User: The target is a YgiT-type zinc finger domain-containing protein from the Terrabacteria group.

Target sequence: MGRKFFKEAARTCVICKSGTPEAGKTTVTLARGKALIVFRRVSARICPNCGETYLDDGVVDELYHAADQAAKAGVEVDVREFHHVWA

Starting minibinder: SELLRKMSELQDAEAFEEALRILKENGIDTTEPEKALEEYKKNGYASQSRIQAQIAFYPALRKLD

Predicted starting complex, target first:
Amino acid sequence: MGRKFFKEAARTCVICKSGTPEAGKTTVTLARGKALIVFRRVSARICPNCGETYLDDGVVDELYHAADQAAKAGVEVDVREFHHVWA
Amino acid sequence: SELLRKMSELQDAEAFEEALRILKENGIDTTEPEKALEEYKKNGYASQSRIQAQIAFYPALRKLD
């Protein structure tokens, strides 16, 4: 057993085709109906070469449901921090 | 999960177009996905607009599961 795993997911940036996106944080603003919700500190991979930002797999699911719940609760504007439950 | 993998494959406009084709072939409403993809294109393929498109595609792709 080695200390390393082959990771199929070590992907070159799709946009610039040069950098390798690295773990980071981004701000995502979502509009759902009349609700505008800003999620701070969202887990992402960010290309150090071109700045392209890629959300991790489970993050889209969490953002979708959080925005949907906020809209159903009548939220018009909210700013919150994102807490990733997958990693 | 297969849904999470499909979401991770939505990395450029070509991937979104393929996802639209599959959704339409399966009779799934693509109104919101199409709007988001057009906005992504209008905004010059900006990273934040791509994120908006991924989120708009999520409920439709979930129906394929």
């Amino acid at each position: 057993m080695g200390r390393k795993f082959f990771k199929e997911a070590a992907r070159t940036c799709v946009i610039c085709k040069s950098g390798t996106p690295e773990a980071g944080k981004t701000t995502v603003t979502l509009a759902r109906g009349k609700a505008l919700i800003v999620f701070r500190r969202v887990s992402a991979r960010i290309c150090p070469n071109c700045g392209e930002t890629y959300l991790d797999d489970g993050v889209v699911d969490e953002l979708y449901h959080a925005a949907d719940q906020a809209a159903k609760a009548g939220v018009e504007v909210d700013v919150r921090e994102f807490h990733h439950v997958w990693a | 999960s297969e849904l999470l993998r499909k979401m991770s494959e939505l990395q450029d406009a070509e991937a979104f177009e393929e996802a639209l084709r599959i959704l339409k072939e399966n009779g799934i409403d693509t109104t919101e996905p199409e709007k988001a993809l057009e906005e992504y294109k209008k905004n010059g393929y900006a990273s934040q607009s791509r994120i908006q498109a991924q989120i708009a595609f999520y409920p439709a792709l979930r129906k394929l599961d």

All structures here are modelled, and the effects on binding are computed estimates that no experiment has tested.

What does S8N+Q48E do to the binder?

Reply: The pair is predicted to be harmless but no help. In a binder loop, Asn8 rests against the target's Asp57, which Ser8 only grazed. On helix 3, Glu48 gives up the hydrogen bond from Gln48 to the target's Thr26. Gains and losses may cancel, and the starting design remains the running best.

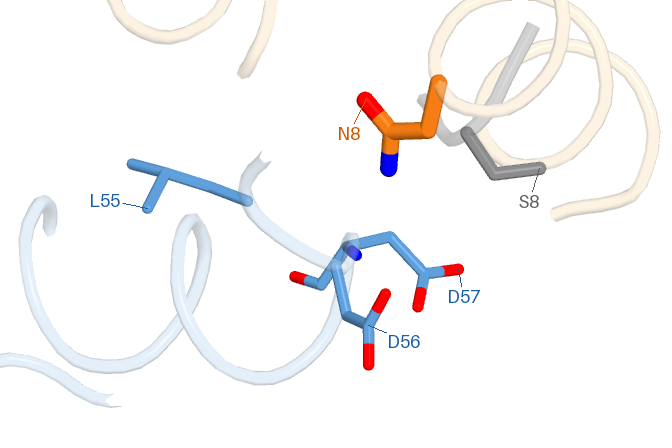
S8N near the target's Leu55, Asp56 and Asp57, with the old side chain gray, the new one orange and target residues blue. In every panel, a dashed line is a polar contact in that particular model; some don't hold up in repeat predictions, and the text doesn't count them.

User: What about Q52L+P59F?

Reply: Computed binding goes down sharply, and no reliable pose emerges. On helix 3, Gln52 hydrogen-bonded to the backbone of the target's Thr29, while Pro59 lay against its Tyr64. A leucine side chain cannot make that bond and phenylalanine needs more room, so either could be responsible.

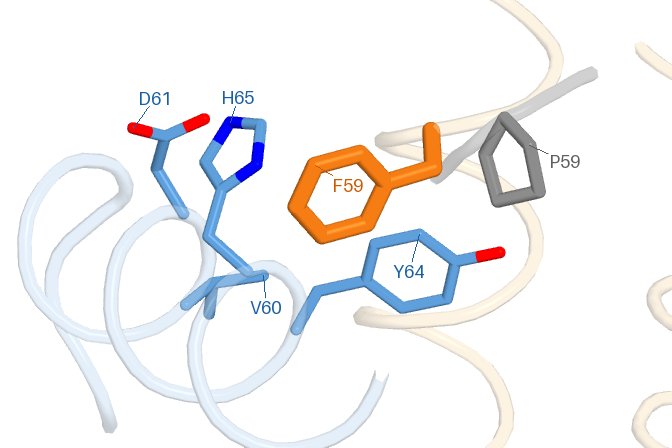
P59F with the target's Val60, Asp61, Tyr64 and His65.

User: How does M7A+R50I fare?

Reply: It comes out far behind in the prediction, with its placement uncertain. The binder's loop residue Met7 touched the target's Val60. Its Arg50, on helix 3, formed a salt bridge with the target's Glu52, bonded to the Thr53 backbone and leaned on Tyr54. The pair removes both hydrophobic reach and a positive charge.

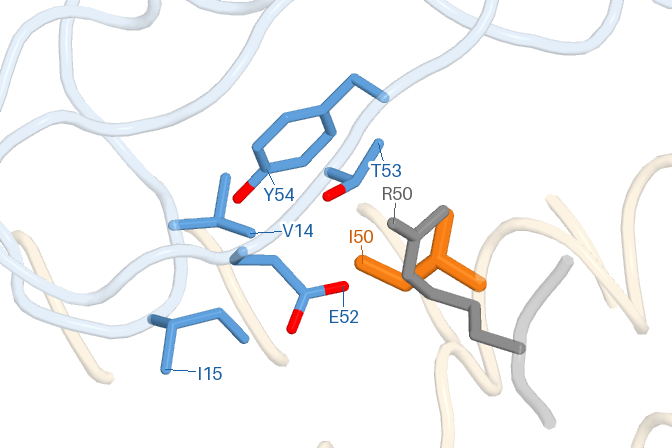
R50I with the target's Val14, Ile15, Glu52, Thr53 and Tyr54.

User: And Q48E+Y58H?

Reply: The modelled interface deteriorates badly, leaving no trustworthy pose. Besides altering the binder residue that bonded to the target's Thr26, this removes Tyr58 from helix 3. That ring covered the target's Val60, Asp61 and Tyr64, with hydrogen bonds to Asp61 and His65. Q48E was tolerated earlier, so suspicion falls on the shorter histidine.

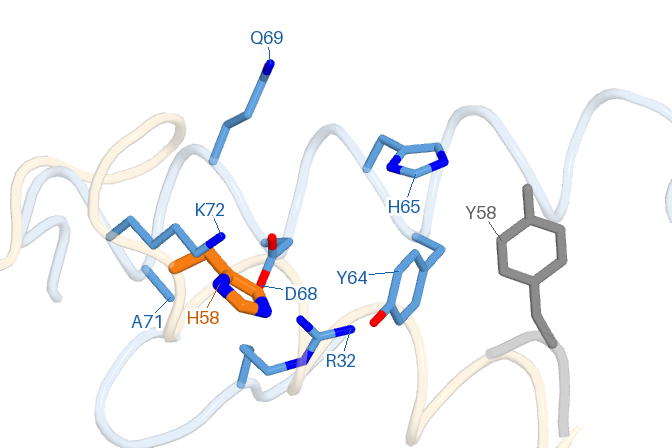
Y58H laid onto the earlier design's pose, with target residues including Tyr64, His65 and Asp68.

User: What happens with D12M+R62Y?

Reply: This is predicted to be very harmful, and the binder finds no convincing position. Its loop residue Asp12 sat against the target's Val14, and Arg62 on helix 3 hydrogen-bonded to the target's His65. Two charges become largely nonpolar groups, and their effects cannot be separated.

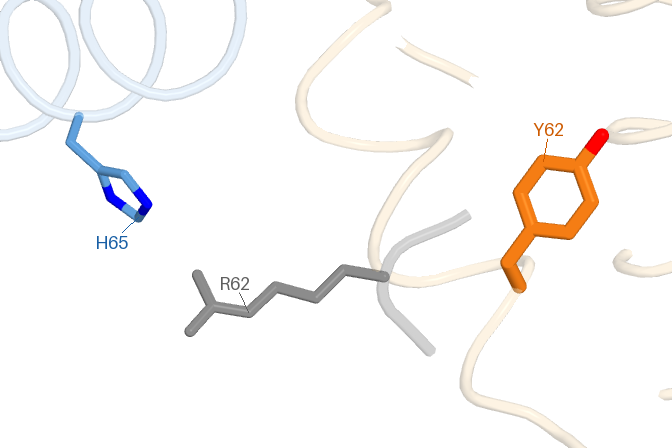
R62Y laid onto the earlier design's pose, near the target's His65.

User: What does D12T+S47Q do?

Reply: The modelled interaction gets much stronger, making this the running best. The binder's Thr12 only brushes the target's Val14 and Ile15. On helix 3, Gln47 keeps the serine's hydrogen bond to the backbone of the target's Thr53 and adds one to its side chain.

As the pose shifts, the binder's Gln11 and Arg50 also gain bonds to Thr53, and Gln48 replaces Gln52 in bonding to the target's Thr29 backbone. The richer network around Thr53 is a plausible cause, though neither mutation is tested alone.

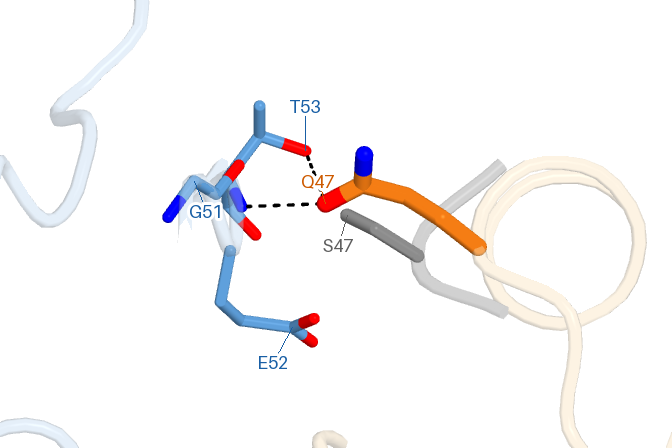
S47Q with the target's Gly51, Glu52 and Thr53.

User: And Q48E alone, on that design?

Reply: Computed binding goes up, and this becomes the running best, carrying D12T+S47Q+Q48E. The binder's Gln48 bonded to the backbone of the target's Thr29, whereas Glu48 hardly reaches that residue. Losing a bond does not explain the gain, which may come from the accompanying shift in pose.

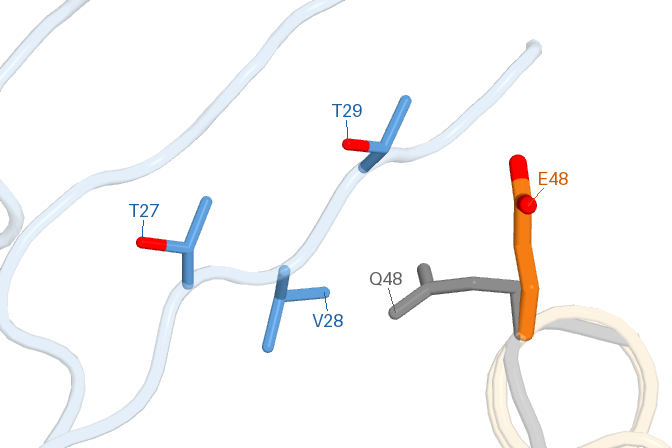
Q48E with the target's Thr27, Val28 and Thr29.

User: How does S8N+Y58I compare?

Reply: It falls far behind the running best in the prediction. The binder's Asn8 gains a hydrogen bond to the target's Leu55 backbone. Ile58 still meets the target's Val60 and Tyr64 but loses the tyrosine's contact and bond with Asp61. The pose moves, and the binder's Met7 lets go of the target's Asp57.

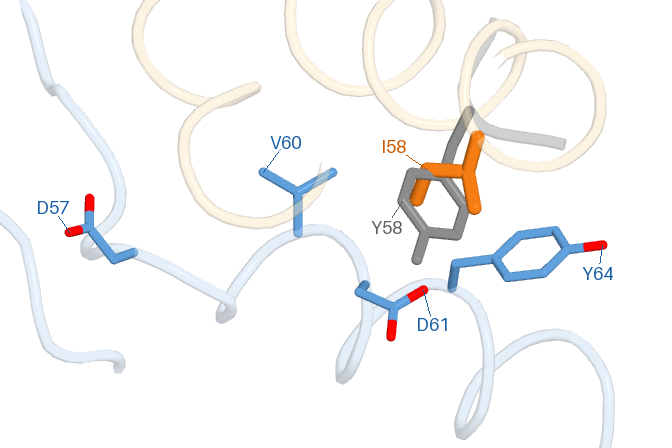
Y58I with the target's Asp57, Val60, Asp61 and Tyr64.

User: What about K6A?

Reply: The modelled interaction gets weaker. The binder's loop residue Lys6 formed a salt bridge with the target's Glu8, and alanine makes no lasting contact. The pose shifts and the neighbouring Met7 loses the target's Asp57, suggesting that the charge pair helps position this loop.

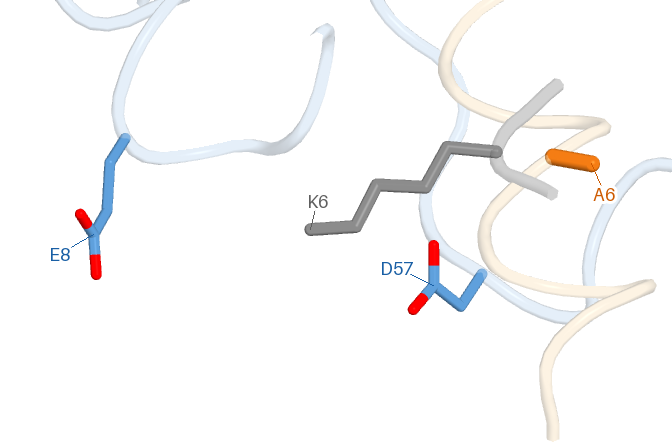
K6A with the target's Glu8 and Asp57.

User: And R5H+S8N?

Reply: The pair is predicted to be harmful. Both new loop residues hydrogen-bond to the target's Asp57, which Arg5 and Ser8 only skimmed. However, the binder's Met7 loses its backbone bond to Asp57 and its contacts with that residue and Val60. The new bonds seem a poor exchange for a seated methionine.

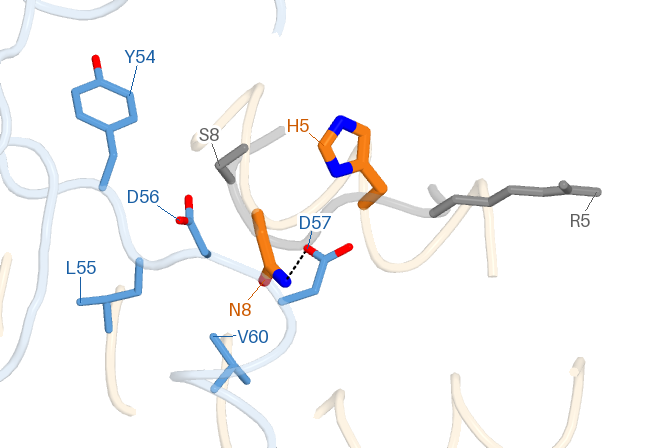
R5H+S8N with the target's Tyr54, Leu55, Asp56, Asp57 and Val60.

User: What does I51V do?

Reply: Computed binding drops steeply. On helix 3, Ile51 touched the target's Val28 and Leu55, while valine, one carbon smaller, reaches only Leu55. Hydrogen bonds from the binder's Gln11, Gln47 and Arg50 to the target's Glu52 and Thr53 also thin out. A snug hydrophobic fit here probably supports that polar network.

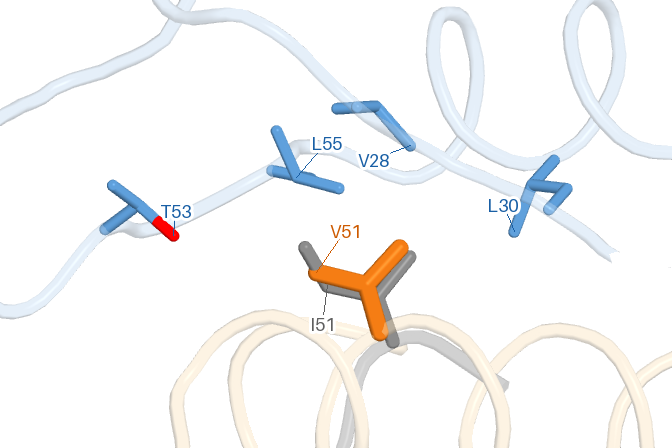
I51V with the target's Val28, Leu30, Thr53 and Leu55.

User: How does Y58I do by itself?

Reply: The modelled interface deteriorates greatly. Of the target residues that the binder's Tyr58 covered, isoleucine keeps only Tyr64, losing Val60 and the hydrogen-bond partner Asp61. The pose shifts as well. Hydrophobicity alone appears insufficient at a site that suits a broad ring with a polar tip.

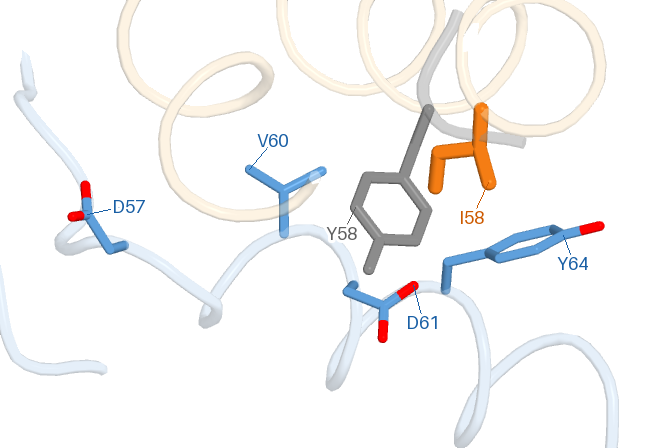
Y58I with the target's Asp57, Val60, Asp61 and Tyr64.

User: And S8N by itself?

Reply: It is predicted to be very harmful. Like serine, the binder's Asn8 only grazes the target around Tyr54 and Leu55. Yet the binder's Met7 loses its backbone bond to the target's Asp57, and its Gln11 loses bonds to Glu52 and Thr53. Asparagine may disturb the loop in this pose, since it was tolerated alongside Q48E in the starting design.

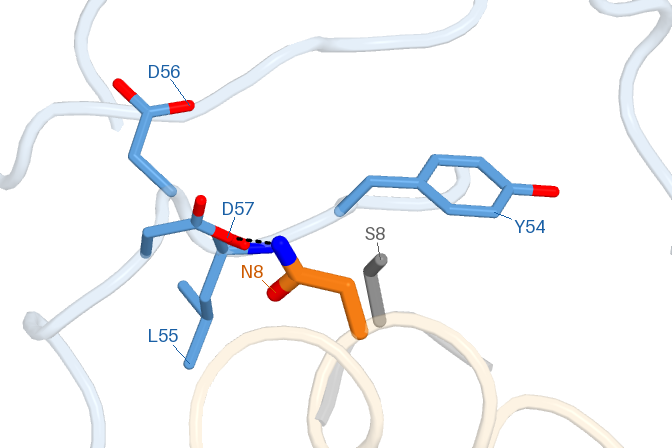
S8N with the target's Tyr54, Leu55, Asp56 and Asp57.

User: What happens with M7L+A46S?

Reply: The modelled interaction gets much weaker. The binder's Leu7 keeps the target's Val60 but loses methionine's contact and backbone bond with Asp57, and the pose shifts. Loop position 46 has no stable target contact as either residue. The branched leucine is the likelier cause, although an indirect effect of serine remains possible.

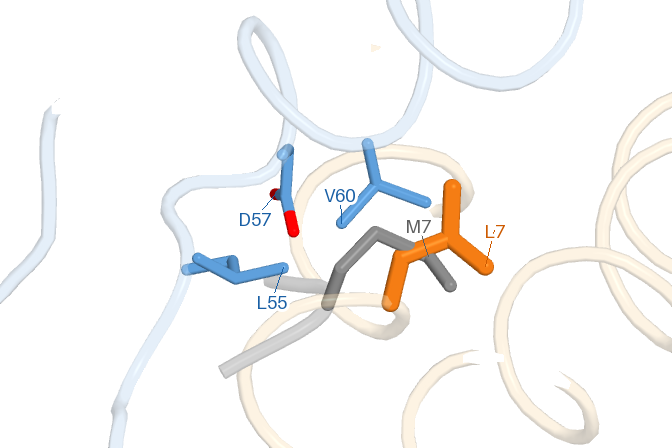
M7L with the target's Leu55, Asp57 and Val60.

User: What about R50K+Y58I?

Reply: This design ends up far behind in the prediction. The binder's Lys50 preserves the salt bridge to the target's Glu52 and the bond to the Thr53 backbone, but misses arginine's bond to the Thr53 side chain. Ile58 again loses the target's Asp61. Since Y58I alone does heavy damage in the prediction, lysine's share is unclear.

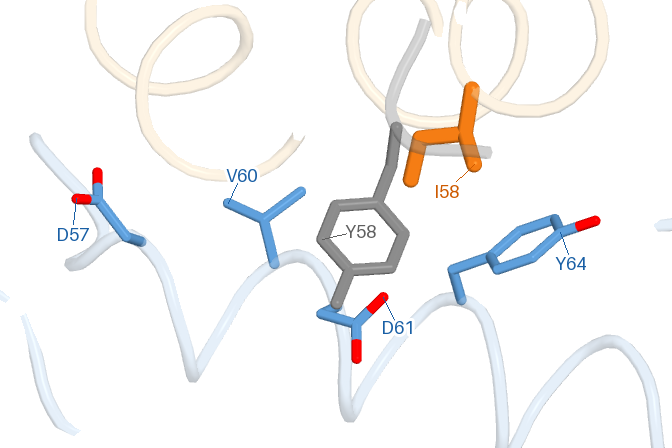
Y58I with the target's Asp57, Val60, Asp61 and Tyr64.

User: And R50E?

Reply: Computed binding goes down drastically, with no dependable pose. The binder's Arg50 paired with the target's Glu52 and donated hydrogen bonds to Thr53. Glutamate cannot donate those bonds, and it would probably repel Glu52.

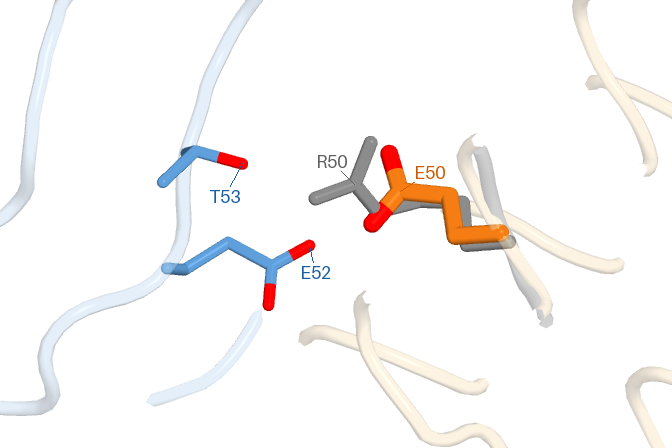
R50E laid onto the earlier design's pose, with the target's Glu52 and Thr53.

User: How does I51V+Y58I fare?

Reply: The modelled interface deteriorates severely, and the binder's placement becomes unreliable. Ile51 held the target's Val28 and Leu55, while Tyr58 held its Val60, Asp61 and Tyr64. Each mutation is predicted to be costly alone, and together they probably leave helix 3 too little grip.

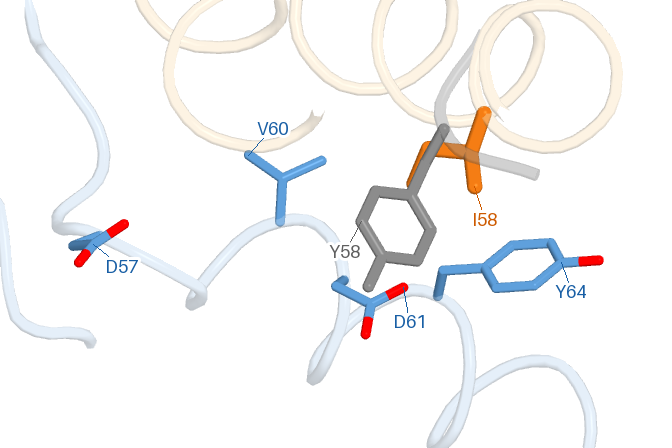
Y58I with the target's Asp57, Val60, Asp61 and Tyr64.

User: What does Q47S+L61M do?

Reply: The modelled interaction becomes far weaker. The binder's Ser47 keeps the bond to the target's Thr53 backbone but loses glutamine's bond to the side chain. The pose shifts, and the binder's Met7 leaves the target's Asp57 and Val60. Position 61 on helix 3 makes no lasting target contact either way, which points to Gln47 without isolating it.

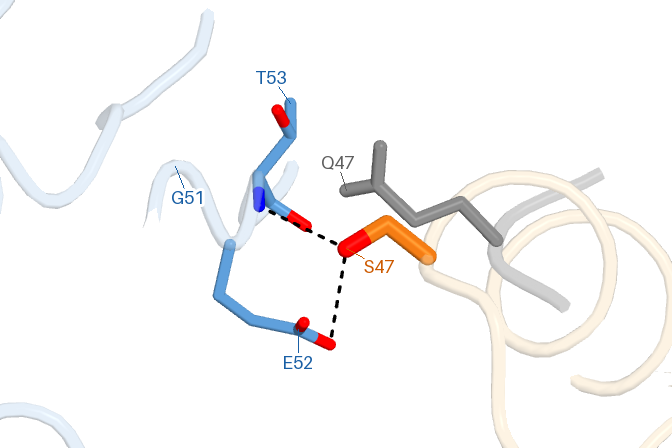
Q47S with the target's Gly51, Glu52 and Thr53.

User: And R62K?

Reply: It is predicted to be harmless, with essentially no change, so the running best stays. In this pose neither arginine nor lysine at that helix 3 position holds on to the target, and the charge is preserved.

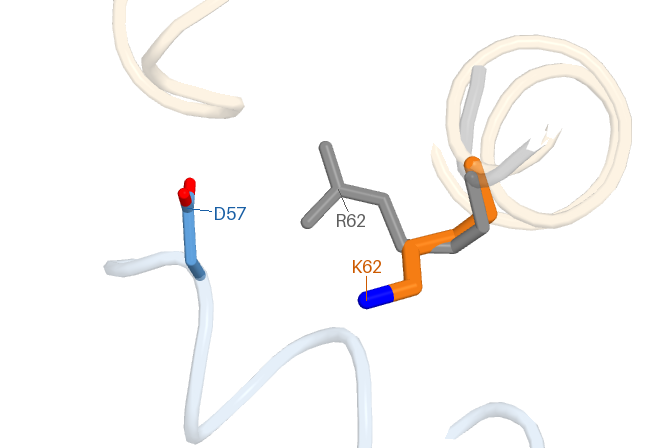
R62K with the target's Asp57.

User: Which design is best overall, and what does this target want from a binder?

Reply: The best carries D12T+S47Q+Q48E. It comes out far ahead of the start in the prediction, with a confidently modelled interface.

Final sequence: SELLRKMSELQTAEAFEEALRILKENGIDTTEPEKALEEYKKNGYAQESRIQAQIAFYPALRKLD

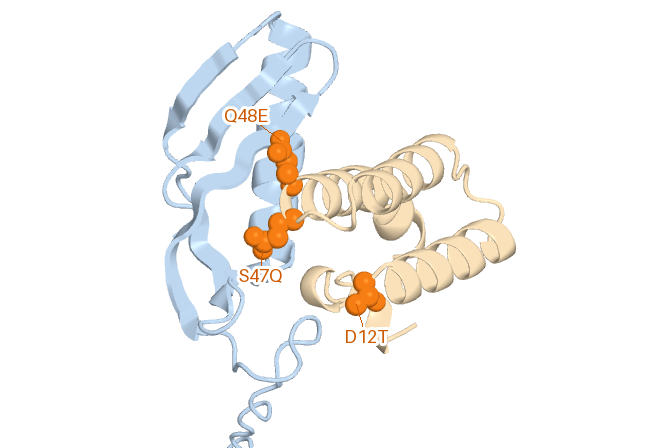
The whole final complex, with the target pale blue, the binder pale orange and side chains that differ from the start as orange spheres.

The predictions favor a helix 3 that combines polar and hydrophobic contacts. Binder positions 47 and 50 suit long hydrogen-bond donors: glutamine for the target's Thr53, and positively charged arginine for its Glu52 and Thr53. Position 51 suits isoleucine, large enough to reach the target's Val28 and Leu55. Position 58 suits tyrosine, spanning the target's Val60 and Tyr64 while bonding to Asp61. The binder's Gln52, Ile55 and Pro59 extend the interface over the target's Leu30, Ala31, Leu63 and Tyr64, though none is tested alone.

In the binder's loop, the predictions favor Lys6 opposite the target's Glu8, Met7 against its Asp57 and Val60, and a small serine at position 8, with Gln11 joining the network at the target's Glu52 and Thr53. Glutamate is preferred to glutamine at binder position 48 in this pose, for no clear reason, and position 62 accepts lysine.

They disfavor a negative charge at position 50, smaller side chains at 51 or 58, removing the charge at 6, and loop mutations that gain a hydrogen bond while unseating Met7.